Engineer: The target is a DUF4325 domain-containing protein from Alphaproteobacteria, possibly just one domain of it: MVEVNLAKATKGGSINNLSGKDRGIAVRRFLKIDEYDSSKEVVHVRVPDDMDVITPSFFQGLFSQSIVKLGGKDGFVNQYKFHANAELMKWINRGIDRSLMKRTALD

The starting binder is a nanobody, numbered sequentially and not by an antibody scheme: QLQLVESGGGLVQAGGSLRLSCTASGSYYAMGWFRQGPGKEREFVAYIFSDDGSTYYADSVKGRFTISRDNAKNTLYLQMNSLKSEDTAVYYCAADANGNTSGRLVWGKGTRVTVSS

How does it sit?

Analyst: The structures and binding effects here are all model predictions, so experiments might show something different. Binder Gly103, Arg104 and Leu105 lie along the target loop around Ser19, forming backbone hydrogen bonds, while binder Asp96 hydrogen-bonds to target Gly20, Thr55 and Ser57. Binder Phe34 and Phe44 rest against target Trp91, and binder Asp51 and Asp52 form salt bridges with target Arg98.

Engineer: The first trial changes binder Leu105 to Val. What happens?

Analyst: The leucine contacts target Ser19, Val53 and Thr55, and its backbone bonds to Asn17 and Ser19. The valine variant is a poorer predicted binder, so the starting design stays. It has no reliable placement on the target. Perhaps the shorter, beta-branched side chain cannot fill the same space.

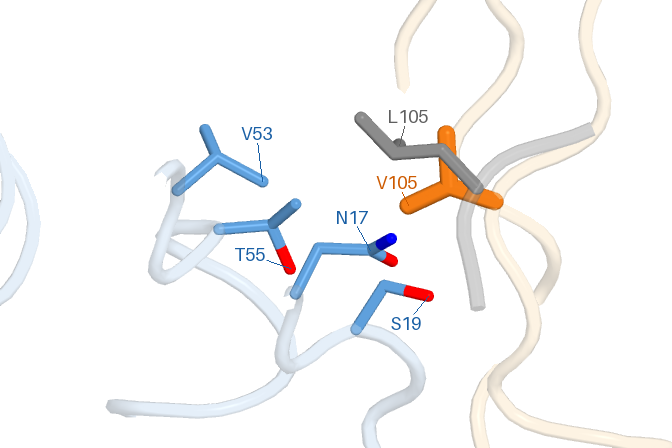
Binder Leu105 to Val overlaid on the earlier pose, with the old side chain gray, the new orange, and target Asn17, Ser19, Val53 and Thr55 blue. Each close-up shows one of several predicted models, with close polar atoms joined by dashes; the discussion ignores those that don't recur across predictions.

Engineer: What about binder Gly103 to Ile with Arg104 to Phe?

Analyst: Both original backbones bond to target Ser19, and the arginine also reaches target Ser14 and Ile15. Predicted binding is about the same, and the pair is not kept. The binder sits differently, with Ile103 meeting target Gln60 and Arg98, and Phe104 grazing target Ser57. This therefore says little about what the original pose tolerates.

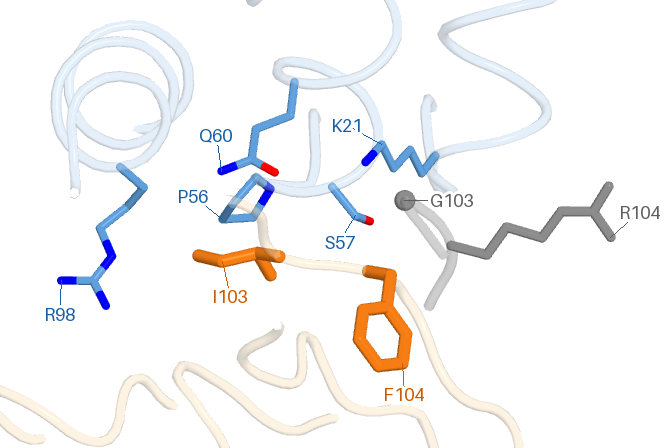
Binder Gly103 to Ile and Arg104 to Phe, with the old binder overlaid on the new pose, near target Ser57, Gln60 and Arg98.

Engineer: And binder Met31 to Ala, Phe49 to Tyr and Tyr56 to Glu together?

Analyst: Met31 has no persistent contact, Phe49 lies against target Pro56 and Arg98, and Tyr56 only brushes target Arg94 and Asp97. The combination is predicted to boost binding and becomes the best design so far. Ala31 makes no steady contact, Tyr49 keeps the ring's partners, and Glu56 packs against target Arg94 and forms a salt bridge. Binder Leu105 gains packing with target Asn17, while Arg104 loses its bond to target Ser14. The new charge pair is a plausible cause, but no substitution is isolated.

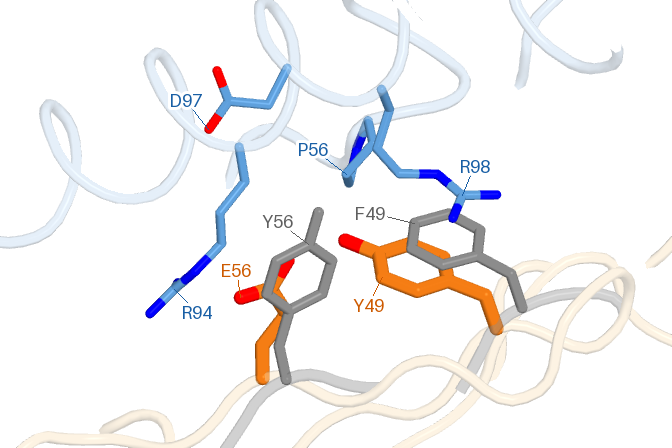
Binder Phe49 to Tyr and Tyr56 to Glu, with target Pro56, Arg94, Asp97 and Arg98.

Engineer: How does the binder fare with Tyr49 to Phe, Glu56 to Tyr and Asn98 to Gly?

Analyst: This reverses the substitutions facing target Pro56, Arg98 and Arg94, and replaces an asparagine with no steady partner. Predicted binding is far weaker, so all three are dropped. No dependable pose emerges. Losing the salt bridge may matter, and glycine may loosen the binder's loop, but the effects cannot be separated.

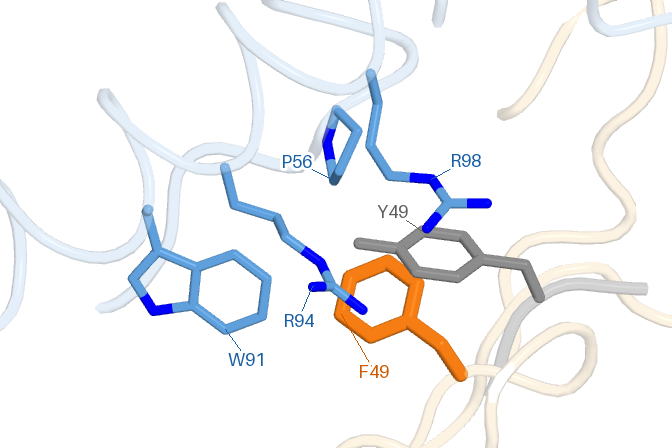
Binder Tyr49 to Phe, with target Pro56, Trp91, Arg94 and Arg98.

Engineer: What do binder Asn98 to Lys and Arg104 to Thr do?

Analyst: Asn98 has no regular contact, and Arg104 leans on target Ile15. This variant is a better predicted binder, and both substitutions carry forward. Lys98 also lacks a steady partner, but Thr104 touches target Ile15 and Asn17 and makes a backbone bond to Ser19. Binder Tyr29 and Asp96 gain packing against target Ser57 and Thr55, respectively. The loop may seat better, though either substitution could be responsible.

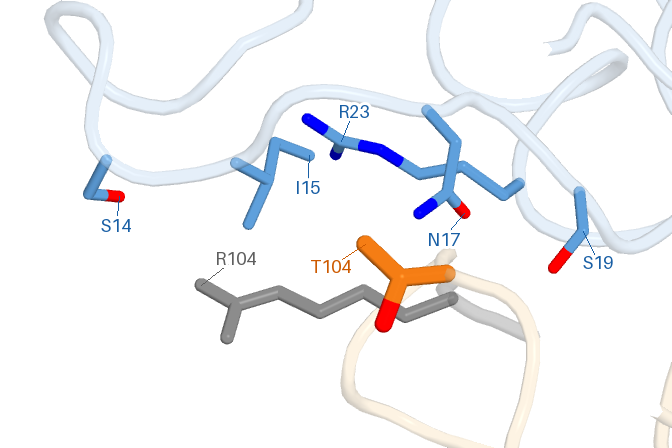
Binder Arg104 to Thr, with target Ser14, Ile15, Asn17, Ser19 and Arg23.

Engineer: Suppose binder Thr104 goes to Ser.

Analyst: That removes a methyl group from the residue touching target Ile15 and Asn17. It is predicted to be tolerated, without a gain, so threonine stays. Serine keeps the Ile15 contact and the backbone bond to target Ser19 but loses the Asn17 packing, which appears dispensable.

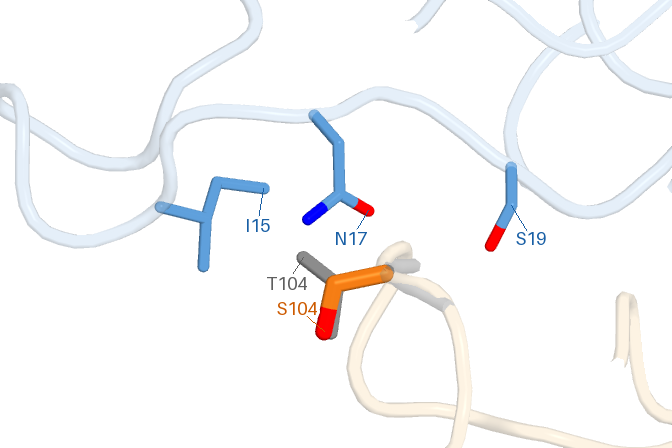
Binder Thr104 to Ser, with target Ile15, Asn17 and Ser19.

Engineer: What about binder Tyr29 to Thr?

Analyst: The tyrosine lies over target Gly20, Lys21 and Ser57. Predicted binding hardly changes, and Tyr29 is retained. Threonine makes no lasting contact, while binder Asp96 trades its contacts with target Gly20 and Thr55 for a hydrogen bond to Ser19. Either the ring contributes little or that rearrangement compensates.

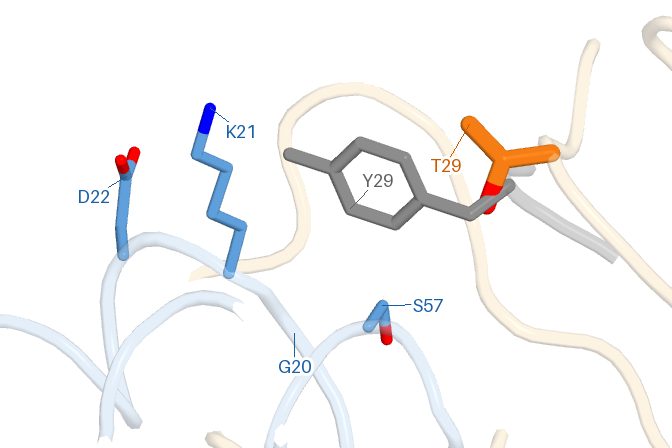
Binder Tyr29 to Thr, with target Gly20, Lys21, Asp22 and Ser57.

Engineer: And binder Thr104 to Met?

Analyst: The threonine touches target Ile15 and Asn17, with its backbone bonded to Ser19. The variant is expected to bind about equally well and is not adopted. Methionine preserves all three contacts. Since serine also serves, the backbone probably matters more here than side-chain size.

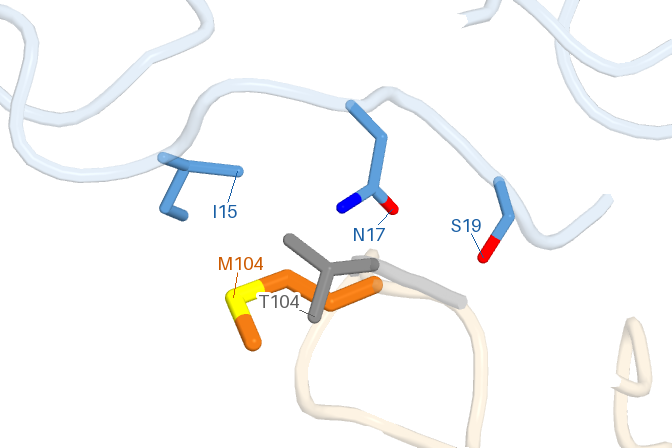
Binder Thr104 to Met, with target Ile15, Asn17 and Ser19.

Engineer: What follows from binder Tyr29 to Ile with Tyr49 to Phe?

Analyst: Tyr29 covers target Gly20, Lys21 and Ser57, and Tyr49 meets target Pro56 and Arg98. The pair is predicted to diminish binding sharply and is discarded. Ile29 only skims target Ser57, whereas Phe49 keeps both partners. Binder Asp96 exchanges its contacts with target Thr55 for a bond to Ser19, and binder Thr104 loses its backbone bond to that serine. This disturbed network may explain the loss. Both trials removing the Tyr49 hydroxyl fare badly, but neither tests it alone.

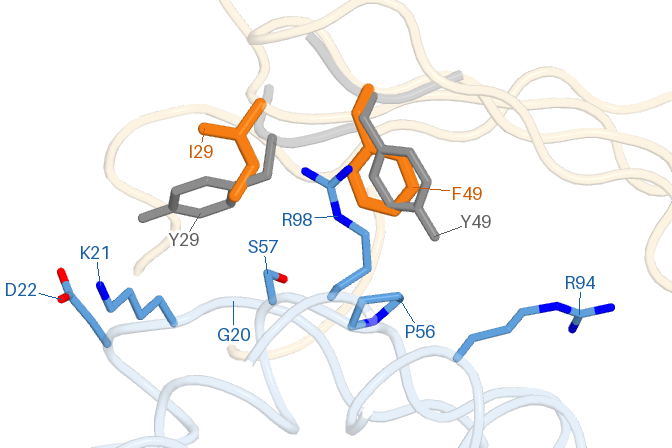
Binder Tyr29 to Ile and Tyr49 to Phe, with target Gly20, Lys21, Pro56, Ser57 and Arg98.

Engineer: How about binder Tyr47 to Val, Tyr49 to Asn and Asp96 to Trp?

Analyst: Tyr47 rests on target Trp91, Tyr49 on target Pro56 and Arg98, and Asp96 bonds to target Gly20, Thr55 and Ser57. The result is a far poorer predicted binder and is set aside. Its placement is uncertain. Two aromatic surfaces disappear and a bulky ring replaces a small hydrogen-bond acceptor, so any of the three could contribute.

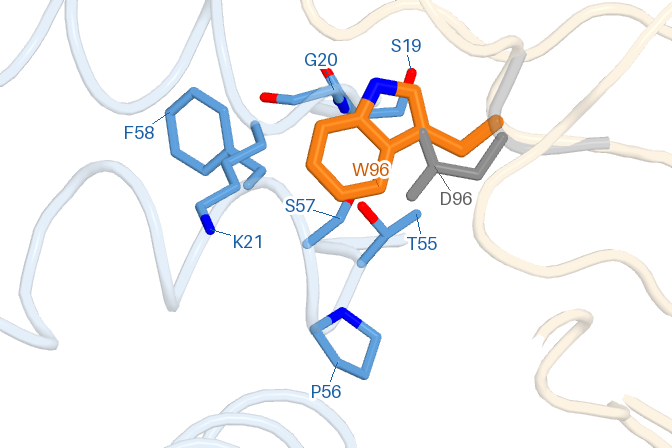
Binder Asp96 to Trp overlaid on the earlier pose, near target Ser19, Gly20, Thr55 and Ser57.

Engineer: What of binder Asp52 to Glu with Ser102 to Tyr?

Analyst: Asp52 pairs with target Arg98, and the Ser102 backbone bonds to target Lys11. Predicted binding is essentially unchanged, so neither is kept. Both interactions survive, although binder Ser54 loses its bond to target Arg98. The tolerance probably arises because glutamate keeps the charge and a backbone bond needs no particular side chain.

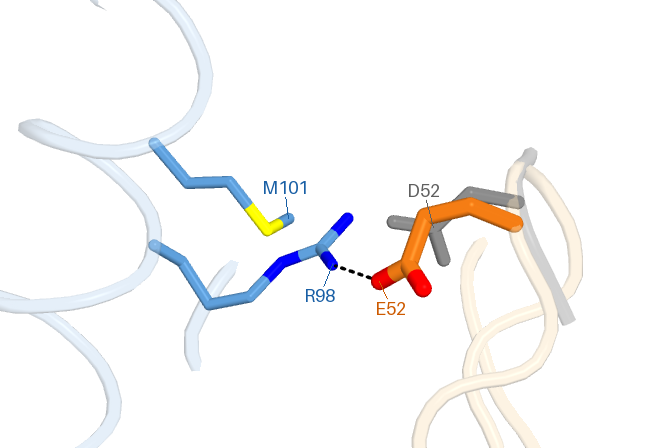
Binder Asp52 to Glu, with target Arg98 and Met101.

Engineer: What does binder Tyr49 to Gln do?

Analyst: The ring sits against target Pro56 and Arg98. With glutamine, the design is expected to be a weaker binder, so tyrosine remains. Glutamine still reaches Arg98 but loses Pro56, suggesting that a flat aromatic face suits the proline better than a flexible polar chain does.

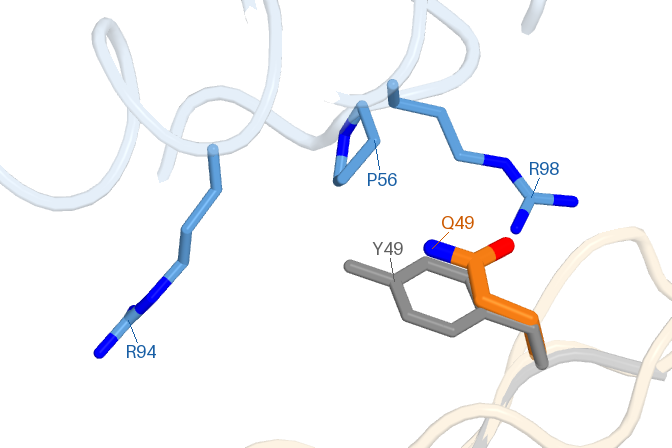
Binder Tyr49 to Gln, with target Pro56, Arg94 and Arg98.

Engineer: And binder Glu56 to Ser?

Analyst: In the best design so far, the glutamate lies alongside target Arg94. The substitution is predicted to be severely damaging and is not retained. Serine scarcely reaches the arginine. Both length and negative charge probably help here, although the salt bridge does not appear in every model containing Glu56.

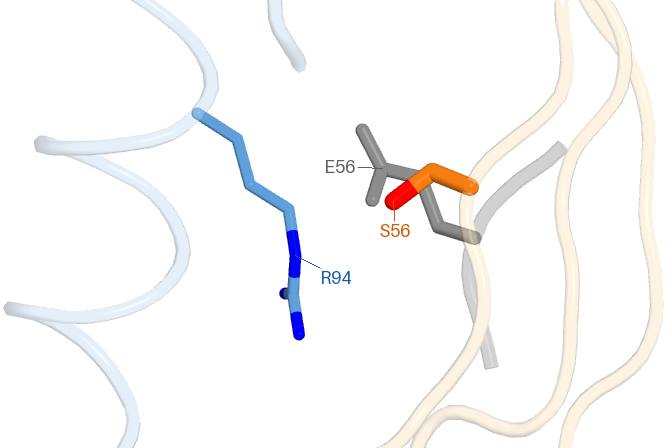
Binder Glu56 to Ser, with target Arg94.

Engineer: What happens with binder Leu105 to Asp?

Analyst: Leucine nestles among target Asn17, Ser19, Val53 and Thr55. Predicted binding is much weaker with aspartate, so leucine stays. The pose shifts, and Asp105 contacts only target Ser19. Binder Phe34, Phe44 and Gly103 lose contacts with target Trp91, Arg94 and Ser19, respectively. Burying a charge at this partly nonpolar spot is probably costly, and the valine trial suggests that shape matters too.

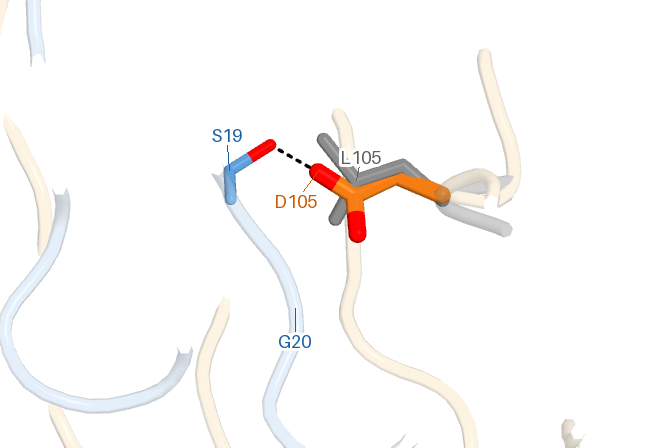
Binder Leu105 to Asp, with the old binder overlaid on the new pose, near target Ser19 and Gly20.

Engineer: How do binder Tyr29 to Leu and Gly103 to Lys fare?

Analyst: Tyr29 contacts target Gly20, Lys21 and Ser57, while Gly103 bonds backbone to backbone with target Ser19. Together the substitutions are predicted to diminish binding greatly, and both are dropped. There is no trustworthy pose to inspect. Lysine might crowd the close backbone approach that glycine allows, but the leucine could also be at fault.

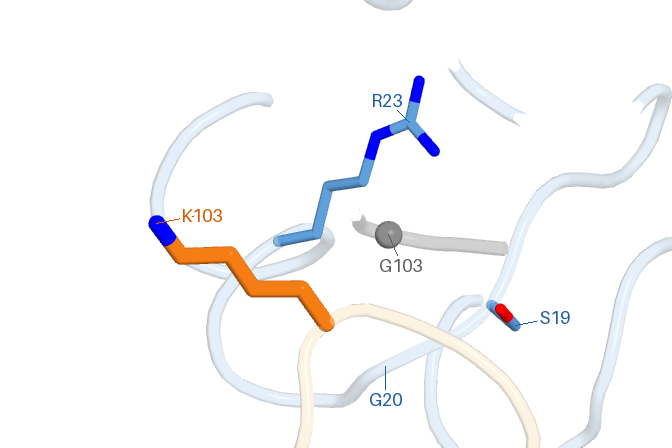
Binder Gly103 to Lys, with target Ser19, Gly20 and Arg23.

Engineer: What about binder Ser54 to Arg?

Analyst: The serine hydrogen-bonds to target Arg98. The substitution is predicted to be advantageous and is kept. Arg54 gives up that bond and brings a like charge near Arg98, but it also packs against target Met101. That packing may outweigh the repulsion, perhaps softened by binder Asp51 and Asp52, though the contacts do not fully explain the gain.

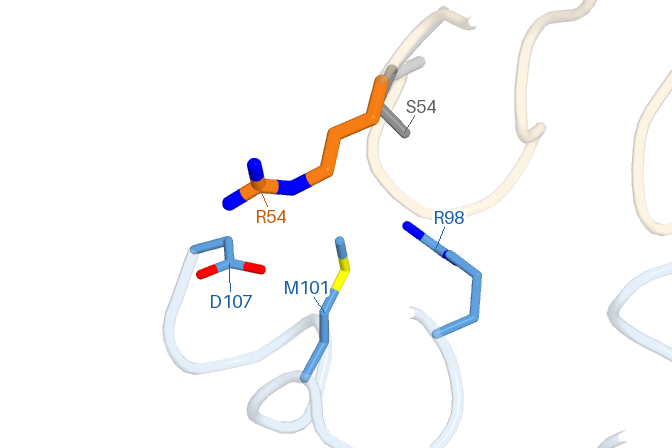
Binder Ser54 to Arg, with target Arg98, Met101 and Asp107.

Engineer: Which design is best overall?

Analyst: The one carrying Met31 to Ala, Phe49 to Tyr, Ser54 to Arg, Tyr56 to Glu, Asn98 to Lys and Arg104 to Thr. It is a far better predicted binder than the start, with a confidently modelled interface. Its sequence is: QLQLVESGGGLVQAGGSLRLSCTASGSYYAAGWFRQGPGKEREFVAYIYSDDGRTEYADSVKGRFTISRDNAKNTLYLQMNSLKSEDTAVYYCAADAKGNTSGTLVWGKGTRVTVSS

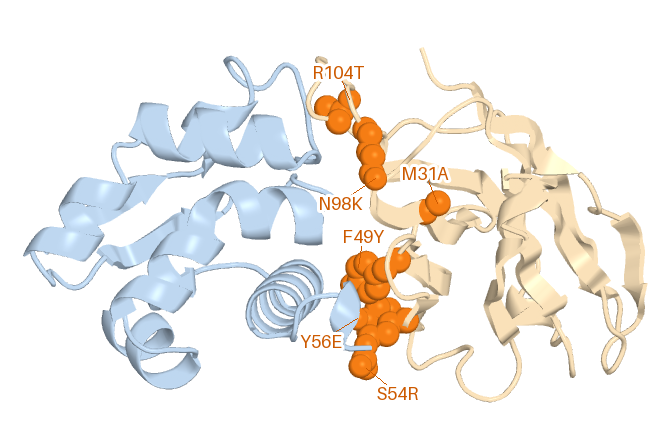
The final complex, with the target pale blue, the binder pale orange and side chains that differ from the start as orange spheres.

Engineer: So what does this target want from a binder?

Analyst: Along the target's helix, the predictions favor acids facing its arginines: binder Glu56 at target Arg94, and acids at binder positions 51 and 52 beside target Arg98. They favor an aromatic ring at binder 49 against target Pro56, and arginine over serine at binder 54, reaching target Met101. Binder Phe34, Phe44 and Tyr47 cover target Trp91, though none is tested alone.

Around target Ser19, the predictions favor leucine at binder 105 and an intact run of backbone bonds. Keeping binder Gly103 and Asp96 looks prudent, on evidence from combined substitutions only. Binder 104 accepts threonine, serine or methionine, and binder 29 accepts tyrosine or threonine. The clearest things to avoid for predicted binding are a shorter or charged side chain at binder 105, a small neutral one at 56, and losing the ring at 49.